A nanobody against a PIN domain nuclease

The surface this nanobody covers is a patch of hydrophobic helix side chains, flanked by loops with exposed backbone and edged by polar and charged residues. It belongs to a PIN domain nuclease from the Bacteroidota/Chlorobiota group, part of a toxin-antitoxin system.

The target sequence: MPFLLDTHTFIWFINGDPNLPKGVIKEIQSLKNQCFISIASIWEIAIKSKLGKLSFSGGFDKLEEFLTENQIEILPITFNHIQTLNELDFQHRDPFDRILIAQGISEKITILTMDQNFKLYNVTVLW

The starting nanobody: EVQLVESGGGLVQAGGSLRLSCVASGITLGLVIMAWYRQPPGNERDWVATISRRTTFYADSVKGRFTVSRDNAKNTLYLQMNSLEPEDTATYYCWDVSDQIWGQGTLVTVSS

Predicted starting complex, target first:
Amino acid sequence: MPFLLDTHTFIWFINGDPNLPKGVIKEIQSLKNQCFISIASIWEIAIKSKLGKLSFSGGFDKLEEFLTENQIEILPITFNHIQTLNELDFQHRDPFDRILIAQGISEKITILTMDQNFKLYNVTVLW
Amino acid sequence: EVQLVESGGGLVQAGGSLRLSCVASGITLGLVIMAWYRQPPGNERDWVATISRRTTFYADSVKGRFTVSRDNAKNTLYLQMNSLEPEDTATYYCWDVSDQIWGQGTLVTVSS
């Protein structure tokens, strides 16, 4: 089953945050599932790292190896994703969340997210 | 049954070093994601470091000073702590991220 991690879920996975539910960890680590992280989430992490809002050192250059070790693929942004984004209502304003929602809708991928605002859109979420 | 037992804590002068150990039973450490957390007195647990097979991540507060590693033959996780500061005073826990199991903790006190 394909899953798309939101940025917070991915950061919590990296630091092993206890707030990440055991069931979500199980889905991410299951060989039956294909897990993705959006290139937009990588971009958001780069911004947070530069702004000093990301609490790990030297980690950005290690993300690619971590993704490989955990069988998480990068999901690129396509023109179709942008078309879907352009049709979304402005029910909330975070541009990174909005592109993740658009990718989830367009690719019919379930998003692993705690954020209840994702449920306002026509996308499947799991937590 | 998974059990994690930390050791190696103690009292150390600022600028000193300590090596913490976390011995695991009921799991194979090399197959799970492991982390170190710490709880300063009167505060919540803070993330310190993660190890995933060979990939490691560190909190900015410990960058360049702490090193996480493991010895799979001994099923043991390590935290090498150098250049210790009074702000590093905390109870240190190993955390099995995959199974969500905490160790019992080991106290580190760094005096000025």

Numbering runs sequentially along each chain and follows no antibody scheme. The binder's CDR2 lies across target Ile14, Phe56 and Phe66, while CDR1 touches target Phe13. CDR3 and part of the framework meet the target between Asn15 and Gln29. All structures and effects here come from computation, with nothing measured by experiment. Each trial mutates the current lead, which at first is the starting nanobody.

1. We begin with Y58W/V97F, which is predicted to weaken binding greatly. In CDR2, Trp58 keeps the backbone hydrogen bond to target Ser57 and adds packing there. In CDR3, Val97 touches only target Gly16, whereas phenylalanine also reaches Phe13, Leu20 and Ile25. Binder Thr56, however, loses its bonds to target Lys62. The added bulk may shift the binder, though neither mutation can be blamed alone.

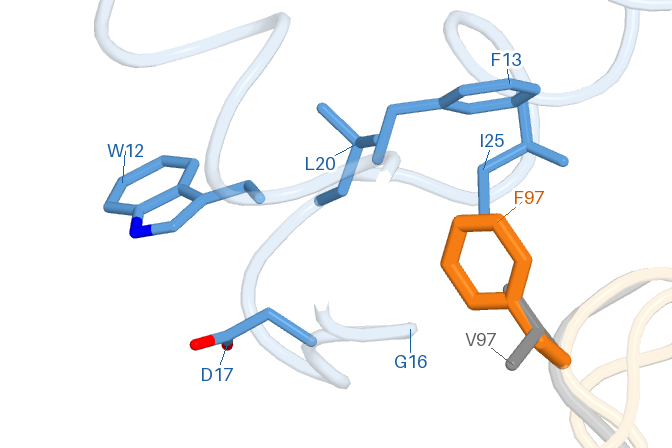
V97F, with the old side chain gray, the new one orange, and target residues including Phe13, Gly16, Leu20 and Ile25 blue. In every panel, a dashed line is a polar contact in that particular model; the description keeps to bonds found in a majority of the models.

2. With Q100I, in CDR3, computed binding goes down sharply. The glutamine hydrogen-bonds to the backbone of target Leu20 and Lys22 and rests against Lys22 and Ile25. Isoleucine's side chain cannot form such bonds, which may be why the mutant has no reliable placement on the target.

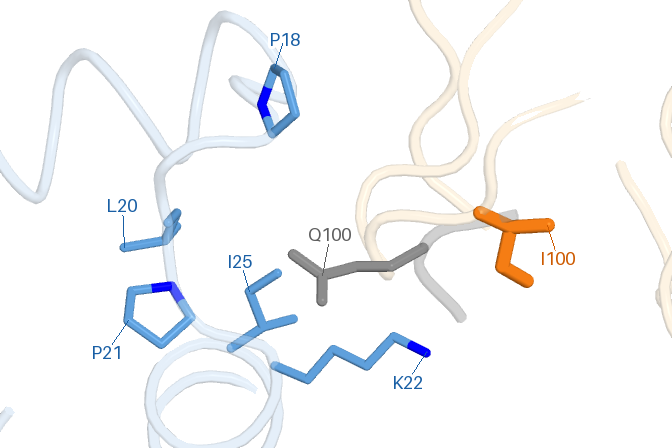
Q100I beside target Leu20, Lys22 and Ile25.

3. I33Y, in CDR1, is predicted to strengthen binding. Isoleucine simply leans on target Phe13. Tyrosine keeps that contact, reaches target Gly16 and hydrogen-bonds to the Phe13 backbone, so a ring tipped with a hydroxyl seems to suit this partly polar spot. Binder Thr50 gains a bond to target Asn15, while binder Ser52 loses one to target Glu69. I33Y is carried forward.

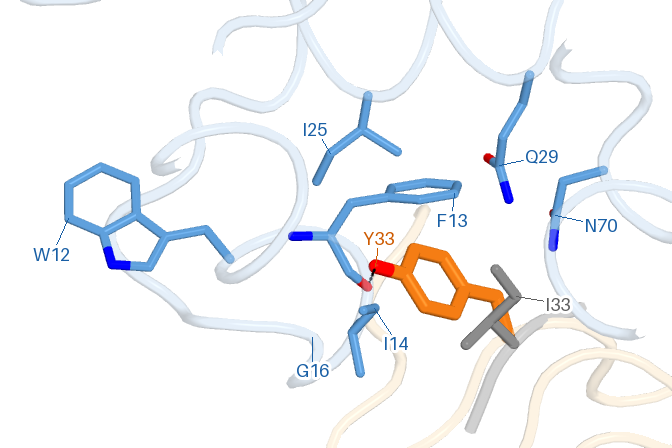
I33Y beside target Phe13, Gly16 and Ile25.

4. Next comes S52G/T56P in CDR2, and computed binding goes down. Glycine gives up the serine's packing on target Phe66 and its hydrogen bond to Asn70. Proline loses the threonine's bonds to target Lys62 and finds no lasting partner. Both mutations also alter backbone flexibility, and their effects cannot be separated.

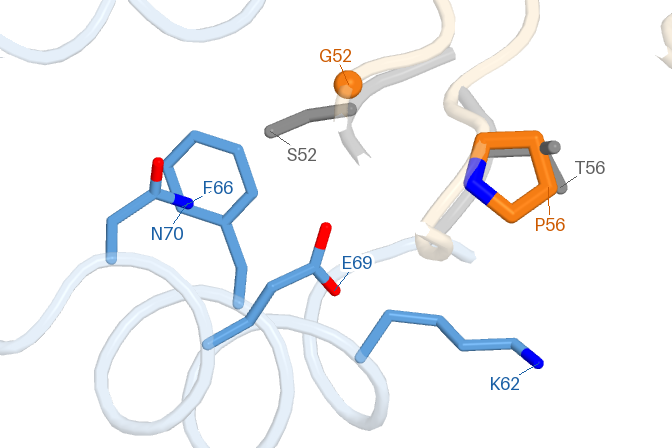
S52G/T56P with target Lys62, Phe66, Glu69 and Asn70.

5. T50I is predicted to diminish binding severely. Thr50, in CDR2, hydrogen-bonds to the backbone of target Ile14 and Asn15, and with isoleucine no dependable complex emerges. Replacing the hydroxyl with a larger hydrocarbon group probably leaves that backbone covered but without a partner.

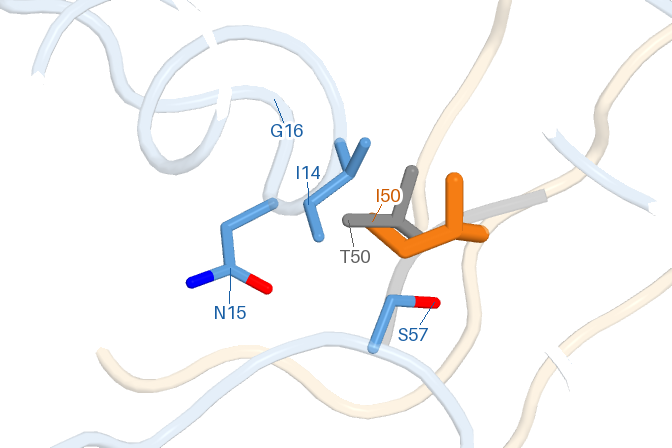
T50I near target Ile14, Asn15 and Gly16.

6. For Y33W/T56N, computed binding goes far down. Tryptophan spreads onto target Ile25 and Gln29 but lacks the tyrosine's bond to the Phe13 backbone. Binder Asn56 only grazes target Lys62, to which threonine bonds. Binder Ser52 also trades target Phe66 and Asn70 for Glu69, suggesting that CDR2 is displaced.

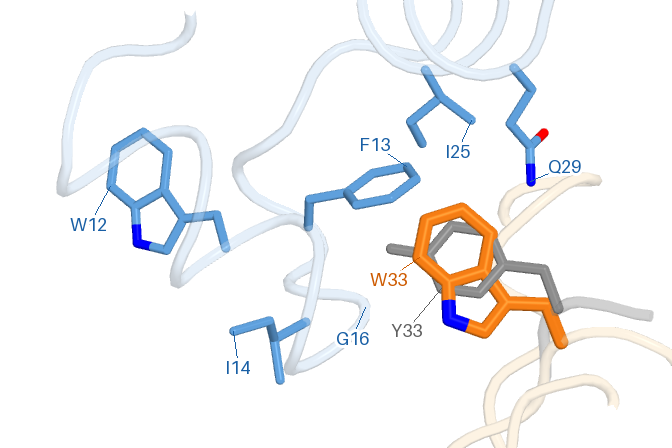
Y33W among target Phe13, Gly16, Ile25 and Gln29.

7. The pair Y33L/V97S is predicted to weaken binding markedly. Leucine cannot supply the tyrosine's hydrogen bond to target Phe13, and serine offers less nonpolar surface than valine to target Gly16. Either loss could matter, but the mutant's position is too uncertain for new contacts to be read.

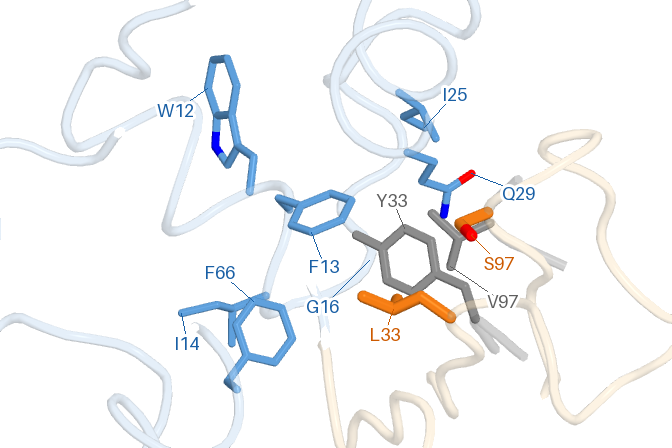
Y33L/V97S facing target Phe13 and Gly16.

8. T50W/S52N sends computed binding steeply down. The current lead uses these two small hydroxyl side chains to bond to target Ile14, Asn15 and Asn70, and the mutant finds no convincing fit. Tryptophan is plausibly too large so close to the target backbone, although the asparagine may contribute.

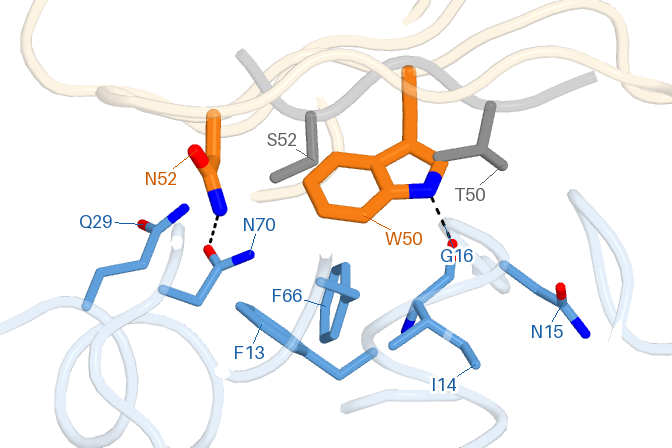
T50W/S52N with target Ile14, Asn15, Phe66 and Asn70.

9. F57Q, in CDR2, is predicted to diminish binding greatly. The phenylalanine nestles among target Ile14, Phe56, Gly59, Lys62 and Phe66, of which glutamine retains only Ile14. Binder Ser52 also loses its hold on target Phe66 and Asn70. A polar amide appears poorly matched to this largely hydrophobic patch.

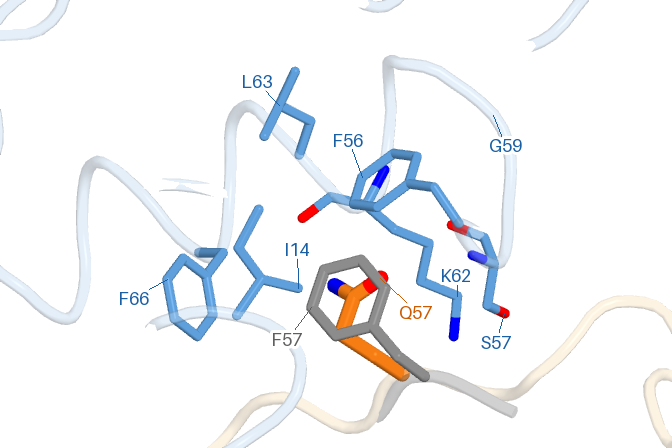
F57Q among target Ile14, Phe56, Lys62 and Phe66.

10. With R54S/F57M, computed binding goes up. Methionine, flexible and nonpolar, keeps the ring's contacts with target Ile14, Phe56, Lys62 and Phe66. In the same loop, Ser54 bonds to target Glu69 through its side chain, where arginine uses its backbone, and binder Thr55 switches from bonding to packing against that glutamate. Either mutation may be responsible, and both join I33Y in the current lead.

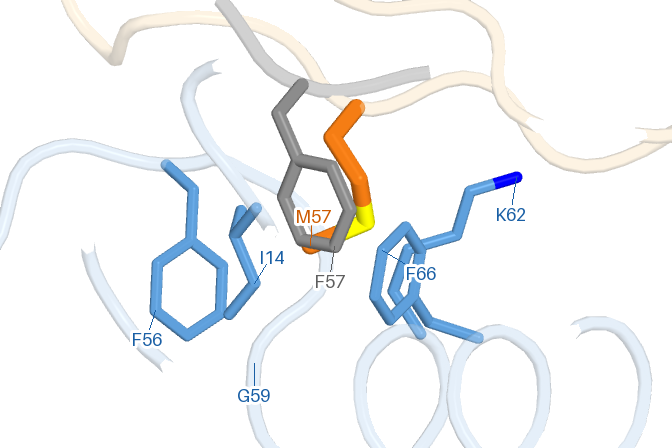
F57M among target Ile14, Phe56, Lys62 and Phe66.

11. Y33M/S52I is predicted to weaken binding. Tyr33 by now touches target Ile25 and Gln29 as well as Phe13 and Gly16, whereas methionine contacts just Phe13 and Phe66. Ile52 lies against target Phe66 and Asn70 without the serine's bond to the latter. Both positions give up a hydrogen bond, and packing apparently does not compensate.

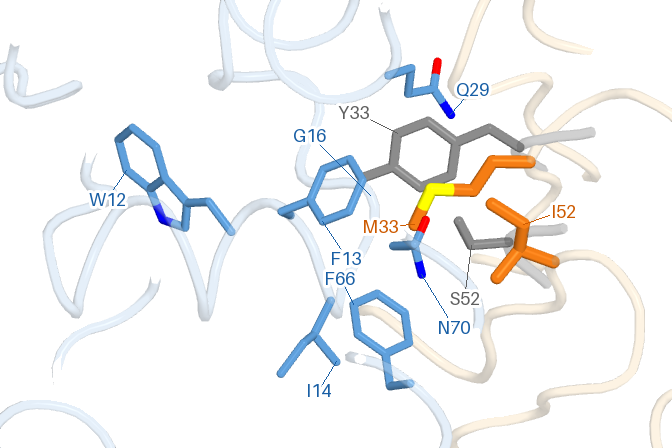
Y33M/S52I beside target Phe13, Phe66 and Asn70.

12. After D99N, in CDR3, computed binding goes down. Aspartate and asparagine both merely brush target Lys22, so the local contacts do not explain the result. Losing a negative charge near that lysine is one possible cause.

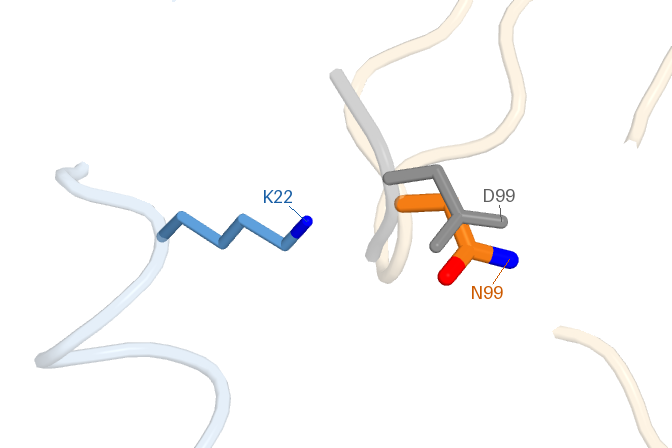
D99N near target Lys22.

13. T50L/M57W is predicted to diminish binding drastically, and the mutant cannot be placed with confidence. Leucine removes the hydroxyl that bonds to the backbone of target Ile14 and Asn15, echoing the earlier replacements of Thr50. Tryptophan may also crowd the methionine's site by target Phe56 and Phe66, but it is not tested alone.

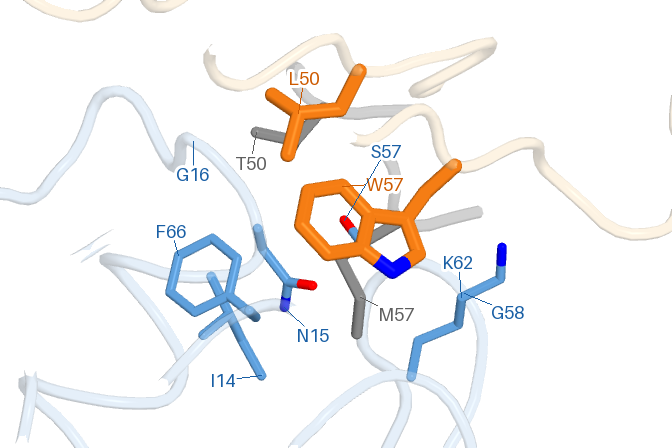
T50L/M57W with target Ile14, Asn15, Lys62 and Phe66.

14. With Y33Q/S52W, computed binding goes down a long way. Gln33 preserves the bond to the target Phe13 backbone and adds one to Gln29, but loses the ring's packing. Trp52 still bonds to target Asn70, yet rests on Gln29 instead of Phe66. Hydrogen bonds alone seem insufficient for this pair.

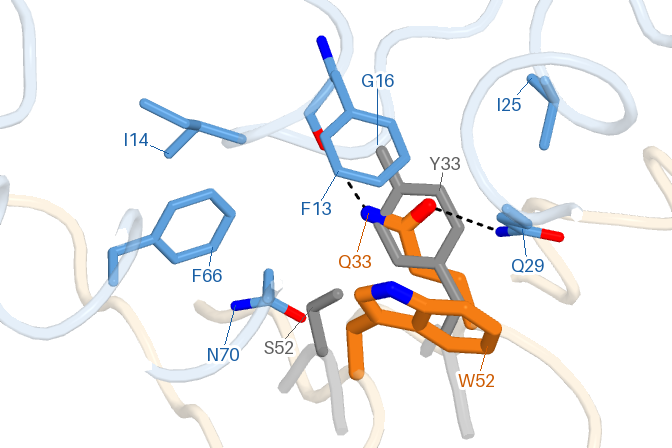
Y33Q/S52W beside target Phe13, Gln29, Phe66 and Asn70.

15. Q100L is predicted to weaken binding substantially. In the current lead, the glutamine bonds to the backbone of target Leu20 and lies against Lys22. Leucine, like isoleucine before it, yields no trustworthy arrangement, which again points to a need for the polar amide.

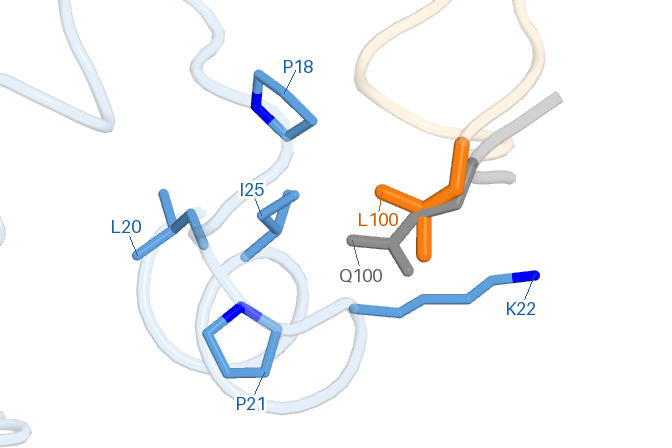
Q100L near target Leu20, Pro21 and Lys22.

16. T56I/A59Q, in CDR2, is predicted to boost binding. Ile56 loses the threonine's backbone bond to target Lys62 and hardly meets that residue, while Gln59, like alanine, only skims target Ser55. These contacts offer no explanation for the gain. Both mutations are carried forward.

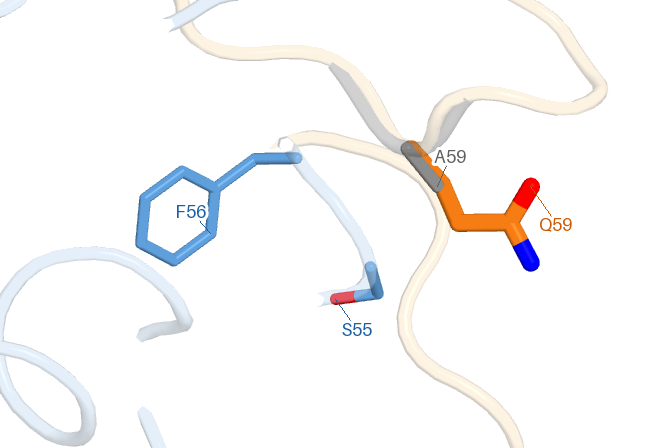
A59Q near target Ser55 and Phe56.

The best design overall carries I33Y/R54S/T56I/F57M/A59Q. Its interface is modelled with confidence, and its predicted binding is far stronger than that of the starting nanobody.

Its sequence: EVQLVESGGGLVQAGGSLRLSCVASGITLGLVYMAWYRQPPGNERDWVATISRSTIMYQDSVKGRFTVSRDNAKNTLYLQMNSLEPEDTATYYCWDVSDQIWGQGTLVTVSS

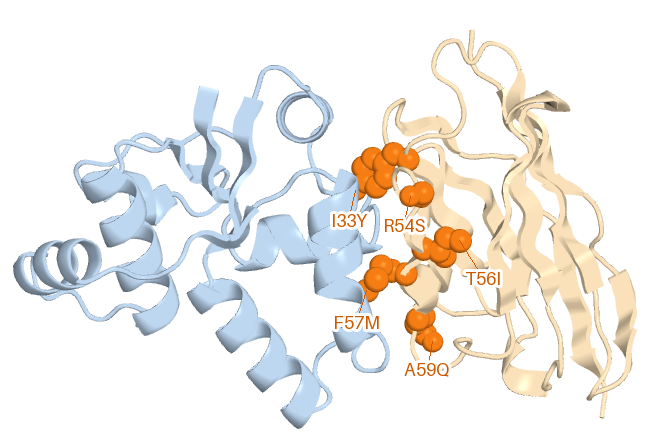
The whole final complex, with the target pale blue, the binder pale orange and the side chains that differ from the start as orange spheres.

So what does this target want from a binder? The predictions favor hydrogen bonds to its exposed backbone: from a small hydroxyl at binder position 50 to target Ile14 and Asn15, from glutamine at 100 to target Leu20, and from tyrosine at 33 to target Phe13, with the ring supplying packing as well. At binder position 57 they favor a hydrophobic side chain, methionine or phenylalanine, against target Ile14, Phe56 and Phe66. Around the edge, the favored design has serines at 52 and 54 for target Asn70 and Glu69, and keeps binder Val97 and Asp99. Binder Tyr37, Trp47, Asp60 and Trp95 add further bonds to the target backbone, though no trial tests them.

The predictions argue against hydrophobic replacements at binder positions 50 and 100, a polar amide at 57, and asparagine at 99. Every pair that replaces Tyr33, Ser52 or Val97 also lowers computed binding, even when a larger side chain touches more of the target. What they favor is packing that leaves the bonds to the target's backbone intact.